Biochemist: What is the target, and where does the binder sit?

Structural biologist: It is the transcriptional repressor NrdR from Chloroflexota, possibly just one domain of it. The binder, a nanobody, covers a mostly helical surface toward the C-terminus, where hydrophobic side chains lie among charged ones. All structures and binding outcomes here are computed, not measured.

Biochemist: The target sequence is: MNCPECNNDSNKVIESRESSNSIRRRRECISCNERFTTYEKIHITSITVVKRDWSKQDFSIEKLERSIRIACAKRPINDLDISKLILDVEKEVNSLNQANVESKKIGEIVINKLKKLDDVSYIRFASVYKDFKNLSYFEDELNDLSKK

The starting nanobody, numbered sequentially along its chain, is: QVQLVESGGGVVQPGRSLRLSCAASGSSFTLLVAGWYRQAPGKQRELVASITGSDRSTNYADSVKGRFTISRDNSKNTMYLQMNSLKPEDTAVYYCYALYNTGRTISLENMEDYWGQGTQVTVSS

Folding the sequences together gives this model.
Amino acid sequence: MNCPECNNDSNKVIESRESSNSIRRRRECISCNERFTTYEKIHITSITVVKRDWSKQDFSIEKLERSIRIACAKRPINDLDISKLILDVEKEVNSLNQANVESKKIGEIVINKLKKLDDVSYIRFASVYKDFKNLSYFEDELNDLSKK
Amino acid sequence: QVQLVESGGGVVQPGRSLRLSCAASGSSFTLLVAGWYRQAPGKQRELVASITGSDRSTNYADSVKGRFTISRDNSKNTMYLQMNSLKPEDTAVYYCYALYNTGRTISLENMEDYWGQGTQVTVSS
């Protein structure tokens, strides 16, 4: 870890503060006395999706992207907006800082973003993501999921 | 097969009103969502207003909020767009759109969408 001013790799920690998901450290370069702040987070290298029946799958942004793009197929949506939504979903899933994430939570993240982008795409994604038994449950579920 | 037929387009002066109608004919499939889209020359087609099959939820583009109202008459299988205080920026071809569920279960393969042919709305002095 190199000093941002002089590039020396030796420093000392002069203060530490914890938050819920990181440790902030104030550091001082031994060579030039420059003070700088670093953050330490647990890096989760793989996320497991826990499904409703408690089965587990690895989280795959590529699989989620395909599902989102199928839902958006032939819709008048700018491709850049779809790509941004997918990146925002990945960012939010990673920001949970959890190795095991419920599939319901991932679905809620996607659905809330899709509703703002295109109603039809939102409905299509919800139909794939939820296993609805009939149409009245489908409408009730959509209304519930779209509420905060 | 479902057919969507728009009517009510035309040429009007700024500040005037038009009402668009979209009549659906054909099957009695279950409506999931219906709406109006518009496309001006050189621009992408954009959502104007939408309404769910239950009529519980409507959505409007920011540019038309307070001026346009979407509604449905289920007895006539018809959707309306009331367009008040029209501006030159509202000039476009307007398309009605509907998404139906055609099967016993809700799945992508049982969802079918339909577009109308489009009706021209021109707002000029």

How do they meet?

Structural biologist: In CDR1, Thr30, Leu32 and Val33 rest on the target's Leu135, Phe138 and Ile123, respectively. CDR2's Ser50 and Asn59 hydrogen-bond to target Asp119. From CDR3, Ile106 lies against target Leu135 and Phe138, and Leu108 against Arg124 and Val128. The binder's Tyr37 and Tyr97 both hydrogen-bond to target Arg75. Each step is compared with the parent sequence, the best design so far.

Biochemist: The first step combines Thr52Ile in CDR2 with Glu112Tyr in CDR3. What happens?

Structural biologist: Computed binding goes up, and this becomes the parent sequence. Thr52 has no steady contact, whereas isoleucine reaches the target's Asp119 and Tyr122. Position 112 makes no lasting contact either way. The pose shifts, bringing binder Val33 onto target Val120, while binder Asn59 and Asn101 lose their holds on Asp119 and Leu135. Added hydrophobic contact at 52 is a plausible cause, though the substitutions are not separated.

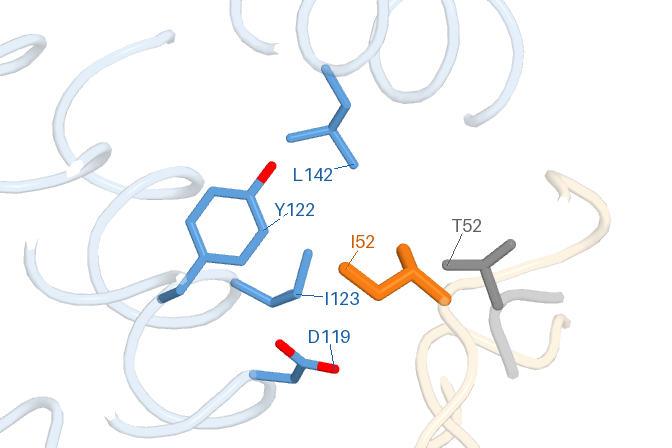
Thr52Ile beside target Asp119, Tyr122, Ile123 and Leu142, with the old side chain gray, the new one orange and target residues blue. Only one of the repeated predictions is pictured each time, with dashes for its possible hydrogen bonds; the discussion ignores those that don't recur across predictions.

Biochemist: What about Asn59Phe in CDR2 with Leu99Met in CDR3?

Structural biologist: That ranks far lower. In the parent sequence, Asn59 only grazes target Lys115, Lys116 and Asp119, and Leu99 brushes Val120 and Ile123. The variant cannot be placed reliably, so there are no new contacts to explain the drop.

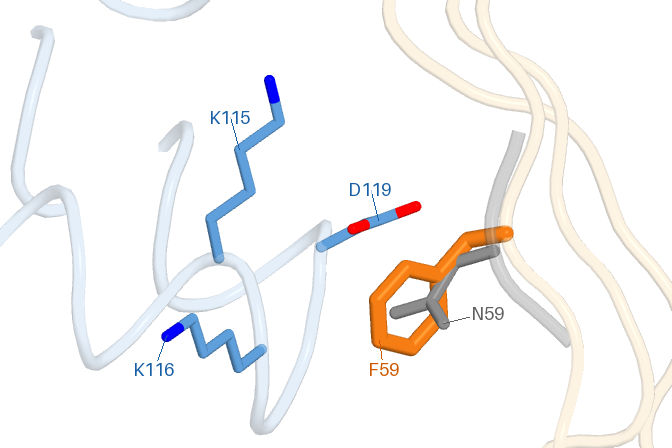
Asn59Phe, laid onto the earlier design's pose, near target Lys115, Lys116 and Asp119.

Biochemist: And Asn59Asp with Leu108Ile in CDR3?

Structural biologist: It scores far below the parent sequence, again without a dependable pose. Aspartate would put a negative charge near the target's Asp119, and isoleucine's earlier branching might spoil leucine's fit against Arg124 and Val128. Either could be responsible.

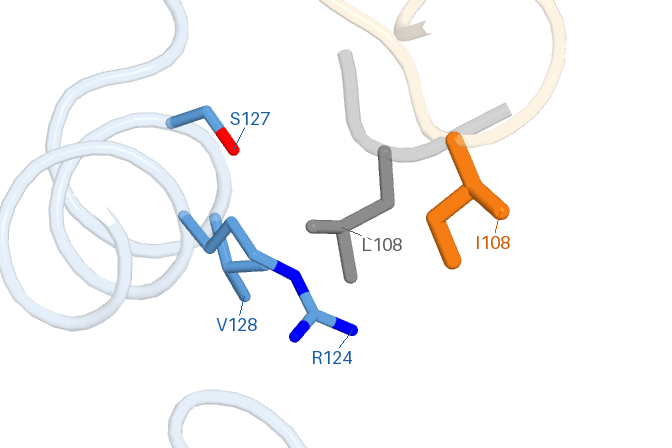
Leu108Ile, laid onto the earlier design's pose, near target Arg124, Ser127 and Val128.

Biochemist: How do Asp55Glu and Ser57Tyr, both in CDR2, fare?

Structural biologist: The pair ranks higher and is carried forward. Ser57 scarcely reaches target Lys115, while the longer tyrosine settles against Ser146. Asp55's faint contact with target Asn143 disappears with glutamate. Binder Ile52 also gains target Leu142, and Asn59 recovers its hydrogen bond to Asp119. The ring probably extends the covered surface, but the credit belongs to the pair.

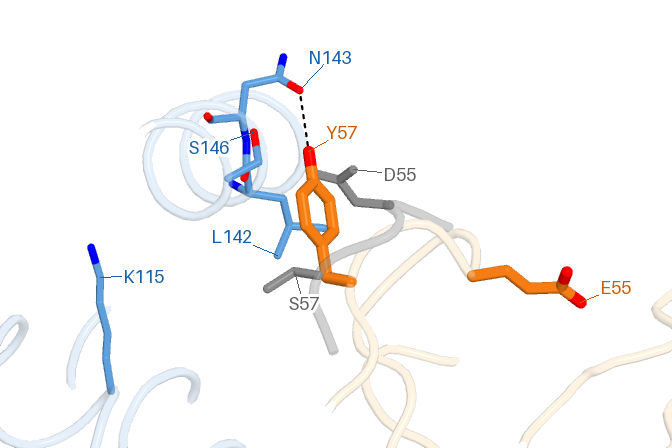
Ser57Tyr and Asp55Glu with target Lys115, Leu142, Asn143 and Ser146.

Biochemist: What does Gly53Val in CDR2 do together with Leu108Lys?

Structural biologist: Computed binding goes down sharply. Gly53 lies just within reach of target Phe138 and Leu142, and Leu108 rests on Arg124 and Val128; neither replacement keeps a steady contact. The pose moves, parting binder Leu32 from Phe138, and Ile52 from Ile123 and Leu142. Valine may crowd the helix, or lysine may be repelled by Arg124.

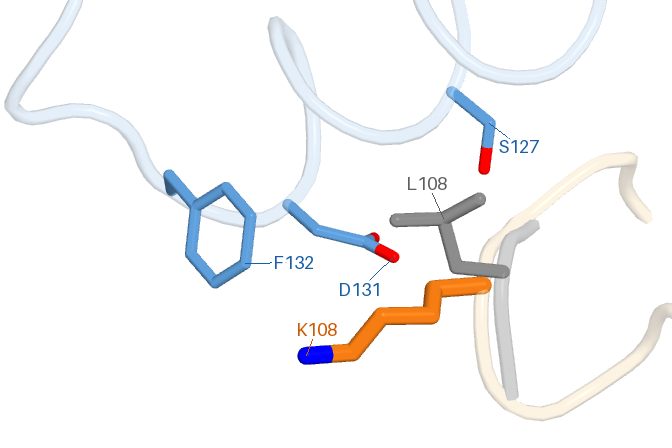
Leu108Lys, with the old binder laid onto the new pose, near target Ser127, Asp131 and Phe132.

Biochemist: What comes of Ile106Tyr alone, in CDR3?

Structural biologist: It ranks much lower. Isoleucine nestles among the target's Phe132, Asn134 and Phe138. Tyrosine keeps the first two, adds Lys133 and Leu135, and hydrogen-bonds to the Leu135 backbone, but gives up Phe138. Binder Val33 also loses target Val120. I infer that a compact hydrophobic fit against Phe138 matters more than extra contacts along the loop.

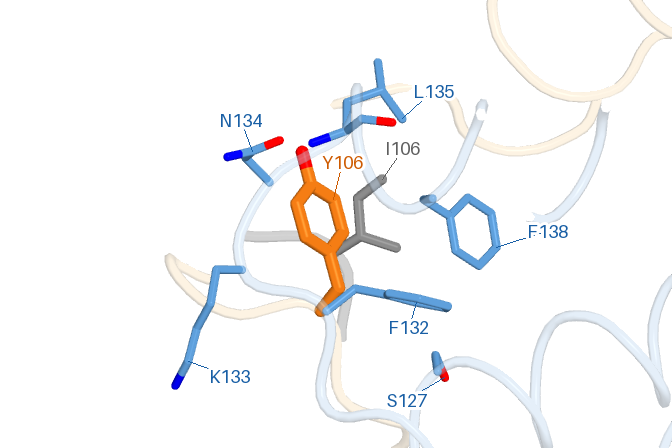
Ile106Tyr among target Ser127, Phe132, Lys133, Asn134, Leu135 and Phe138.

Biochemist: And Tyr97Lys, at the base of CDR3?

Structural biologist: The variant scores well below the parent sequence. Tyrosine hydrogen-bonds to target Arg75 and leans on both it and Val120. With lysine, the prediction settles on no trustworthy arrangement. A positive charge beside that arginine is a likely problem.

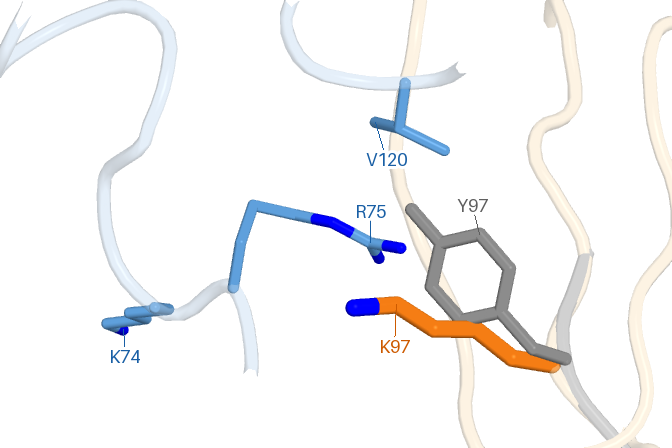
Tyr97Lys, laid onto the earlier design's pose, near target Lys74, Arg75 and Val120.

Biochemist: What about Leu32Ala in CDR1 with Ser50Gly in CDR2?

Structural biologist: Computed binding goes down a long way, and the binder's placement becomes uncertain. Alanine lacks the reach that lets Leu32 touch target Phe138, and glycine lacks the hydroxyl that Ser50 offers Asp119. Both losses could matter, but their shares are unknown.

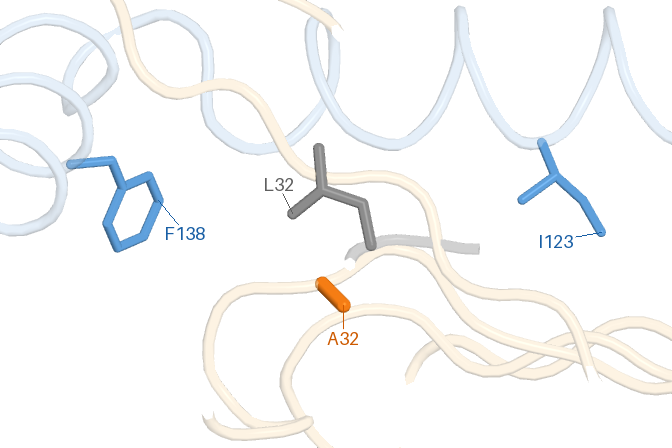
Leu32Ala beside target Ile123 and Phe138.

Biochemist: How does Leu108Asn do by itself?

Structural biologist: It ranks lower. Asparagine stays against target Arg124 and hydrogen-bonds to it, while its backbone bonds to Ser127. However, leucine's contact with Val128 is gone. The polar bonds apparently do not repay the loss of that hydrophobic contact.

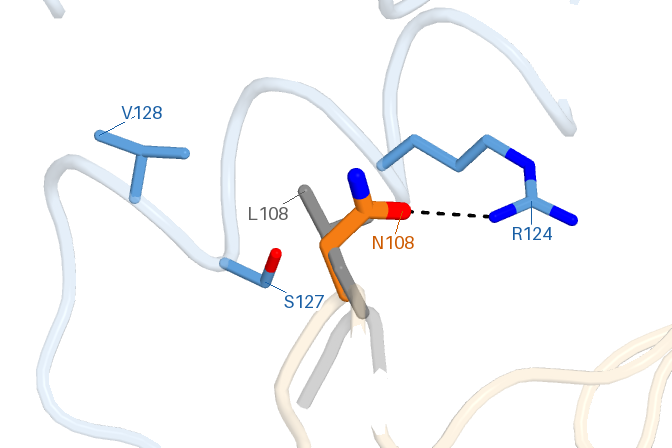
Leu108Asn with target Arg124, Ser127 and Val128.

Biochemist: And Ile52Thr with Gly53Pro?

Structural biologist: This scores below the parent sequence. Ile52 spans the target's Asp119, Ile123, Phe138 and Leu142, while threonine meets only Glu139. Proline skims Leu135 and Glu139 instead of glycine's Phe138 and Leu142. Binder Gln44, Tyr57 and Leu108 gain hydrogen bonds, but Val33 loses target Val120 and Asn59 its bond to Asp119. That fits a need for hydrophobic bulk at 52, although proline's rigidity could also hurt.

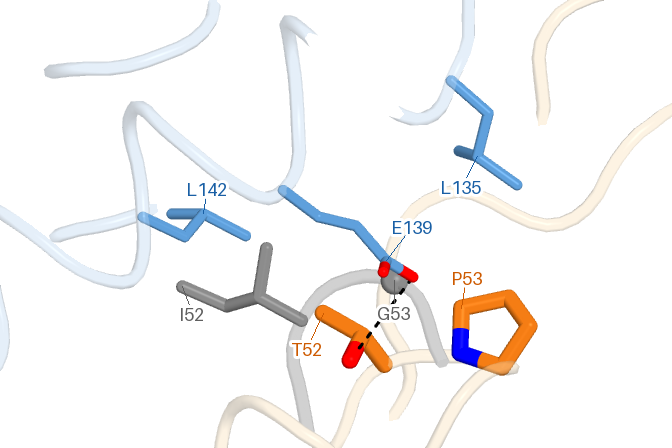
Ile52Thr and Gly53Pro, with the old binder laid onto the new pose, near target Leu135, Glu139 and Leu142.

Biochemist: What happens with Tyr97Asn?

Structural biologist: Computed binding goes up, making this the new parent sequence. Asparagine keeps the hydrogen bond to target Arg75 without the ring's contacts with Arg75 and Val120. Binder Leu99 now sits firmly on Val120 and Ile123, and framework Tyr37 gains a hydrogen bond to target Asp118. A smaller, neutral partner for the arginine seems to let its neighbors settle closer, without the charge that lysine brings.

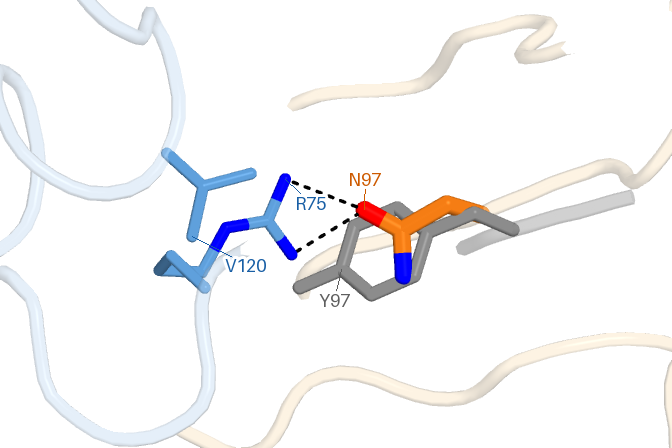
Tyr97Asn beside target Arg75 and Val120.

Biochemist: And Leu99Tyr on that background?

Structural biologist: It ranks far lower. Tyrosine touches the same target residues as leucine: Val120, Ile123 and Arg124. The losses lie elsewhere, as binder Ile52 leaves Ile123, Met111 leaves Arg124, and Ile106 loses its backbone hydrogen bond to Lys133. The larger ring may prop the surfaces apart.

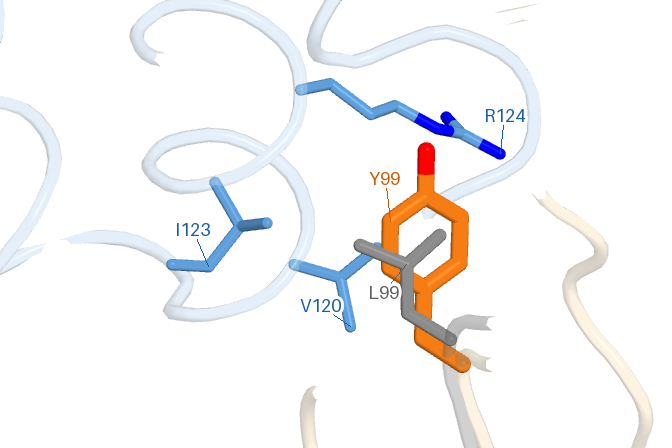
Leu99Tyr against target Val120, Ile123 and Arg124.

Biochemist: What about Asn59Arg with Arg104Lys in CDR3?

Structural biologist: The two designs rank about level, so the parent sequence stays. Where asparagine hardly meets target Asp119, arginine forms a salt bridge with it and hydrogen-bonds to the backbones of Lys115 and Lys116. Position 104 remains marginal, near target Lys133. Binder Asp113 gains a salt bridge to Arg124, but Ser54 loses its hydrogen bonds to Glu139. Gains and losses may simply cancel.

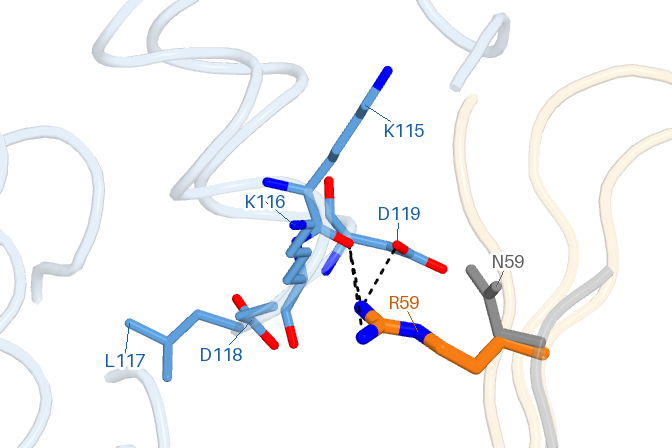
Asn59Arg with target Lys115, Lys116, Leu117, Asp118 and Asp119.

Biochemist: And Asn59Lys with Leu99Ile?

Structural biologist: Computed binding goes down steeply. Lysine also makes a salt bridge to target Asp119, but isoleucine keeps only Val120, dropping Ile123 and Arg124. Binder Val33 loses Val120 and Ile123, and Tyr37 its bond to Asp118, despite new contacts from binder Arg45, Tyr57 and Trp115. I suspect the disrupted hydrophobic center, though neither substitution is tested alone.

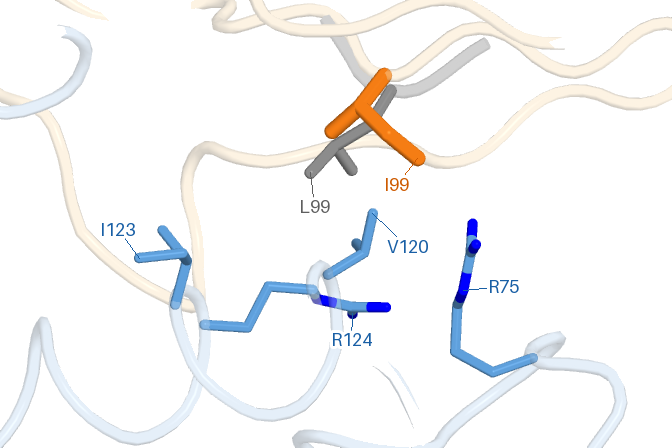
Leu99Ile near target Arg75, Val120, Ile123 and Arg124.

Biochemist: How about Asn59Tyr with Leu99Tyr?

Structural biologist: That scores far below the parent sequence and yields no credible pose. It replaces both the light touch on target Asp119 and leucine's fit against Val120, Ile123 and Arg124. Leu99Tyr alone already ranks much lower, so this says little about tyrosine at 59.

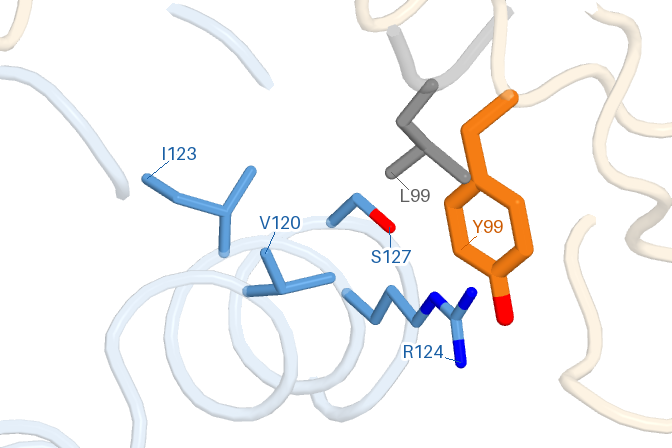
Leu99Tyr near target Val120, Ile123, Arg124 and Ser127.

Biochemist: Which design ranks highest overall?

Structural biologist: The one carrying Thr52Ile, Asp55Glu, Ser57Tyr, Tyr97Asn and Glu112Tyr. It scores far above the start, and its predicted interface is moderately confident. Its sequence is: QVQLVESGGGVVQPGRSLRLSCAASGSSFTLLVAGWYRQAPGKQRELVASIIGSERYTNYADSVKGRFTISRDNSKNTMYLQMNSLKPEDTAVYYCNALYNTGRTISLENMYDYWGQGTQVTVSS

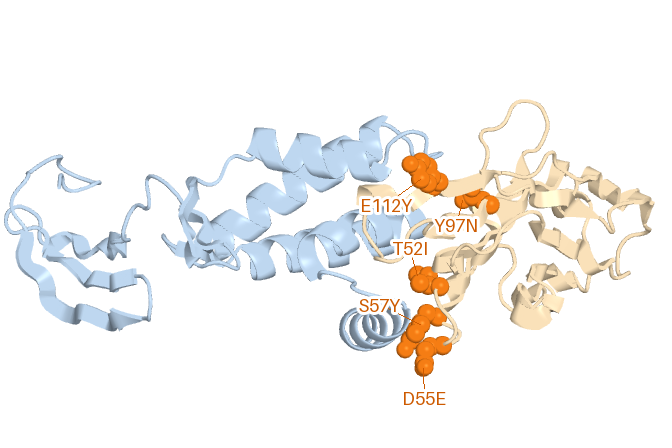
The whole final complex, with the target pale blue, the binder pale orange and side chains that differ from the start as orange spheres.

Biochemist: So what does this target want from a binder?

Structural biologist: The predictions favor closely fitted aliphatic side chains at the center: binder Val33, Ile52 and Leu99 around target Ile123, Leu32 and Ile106 on Phe138, and Leu108 on Arg124 and Val128. Around these, they favor neutral hydrogen-bonding groups, with binder Asn97 and Tyr37 facing Arg75, Ser50 facing Asp119, and Ser54 facing Glu139. Tyr57 covers the edge at target Leu142, Asn143 and Ser146. The evidence is firmest at binder positions 97, 99, 106 and 108, where substitutions are made alone.

The predictions argue against tyrosine at 99 or 106, lysine at 97, and a polar side chain at 108. Even swapping leucine for isoleucine deserves caution, though that evidence comes from paired substitutions. Extra hydrogen bonds or salt bridges bring no computed gain in these steps when hydrophobic contacts are lost along the way.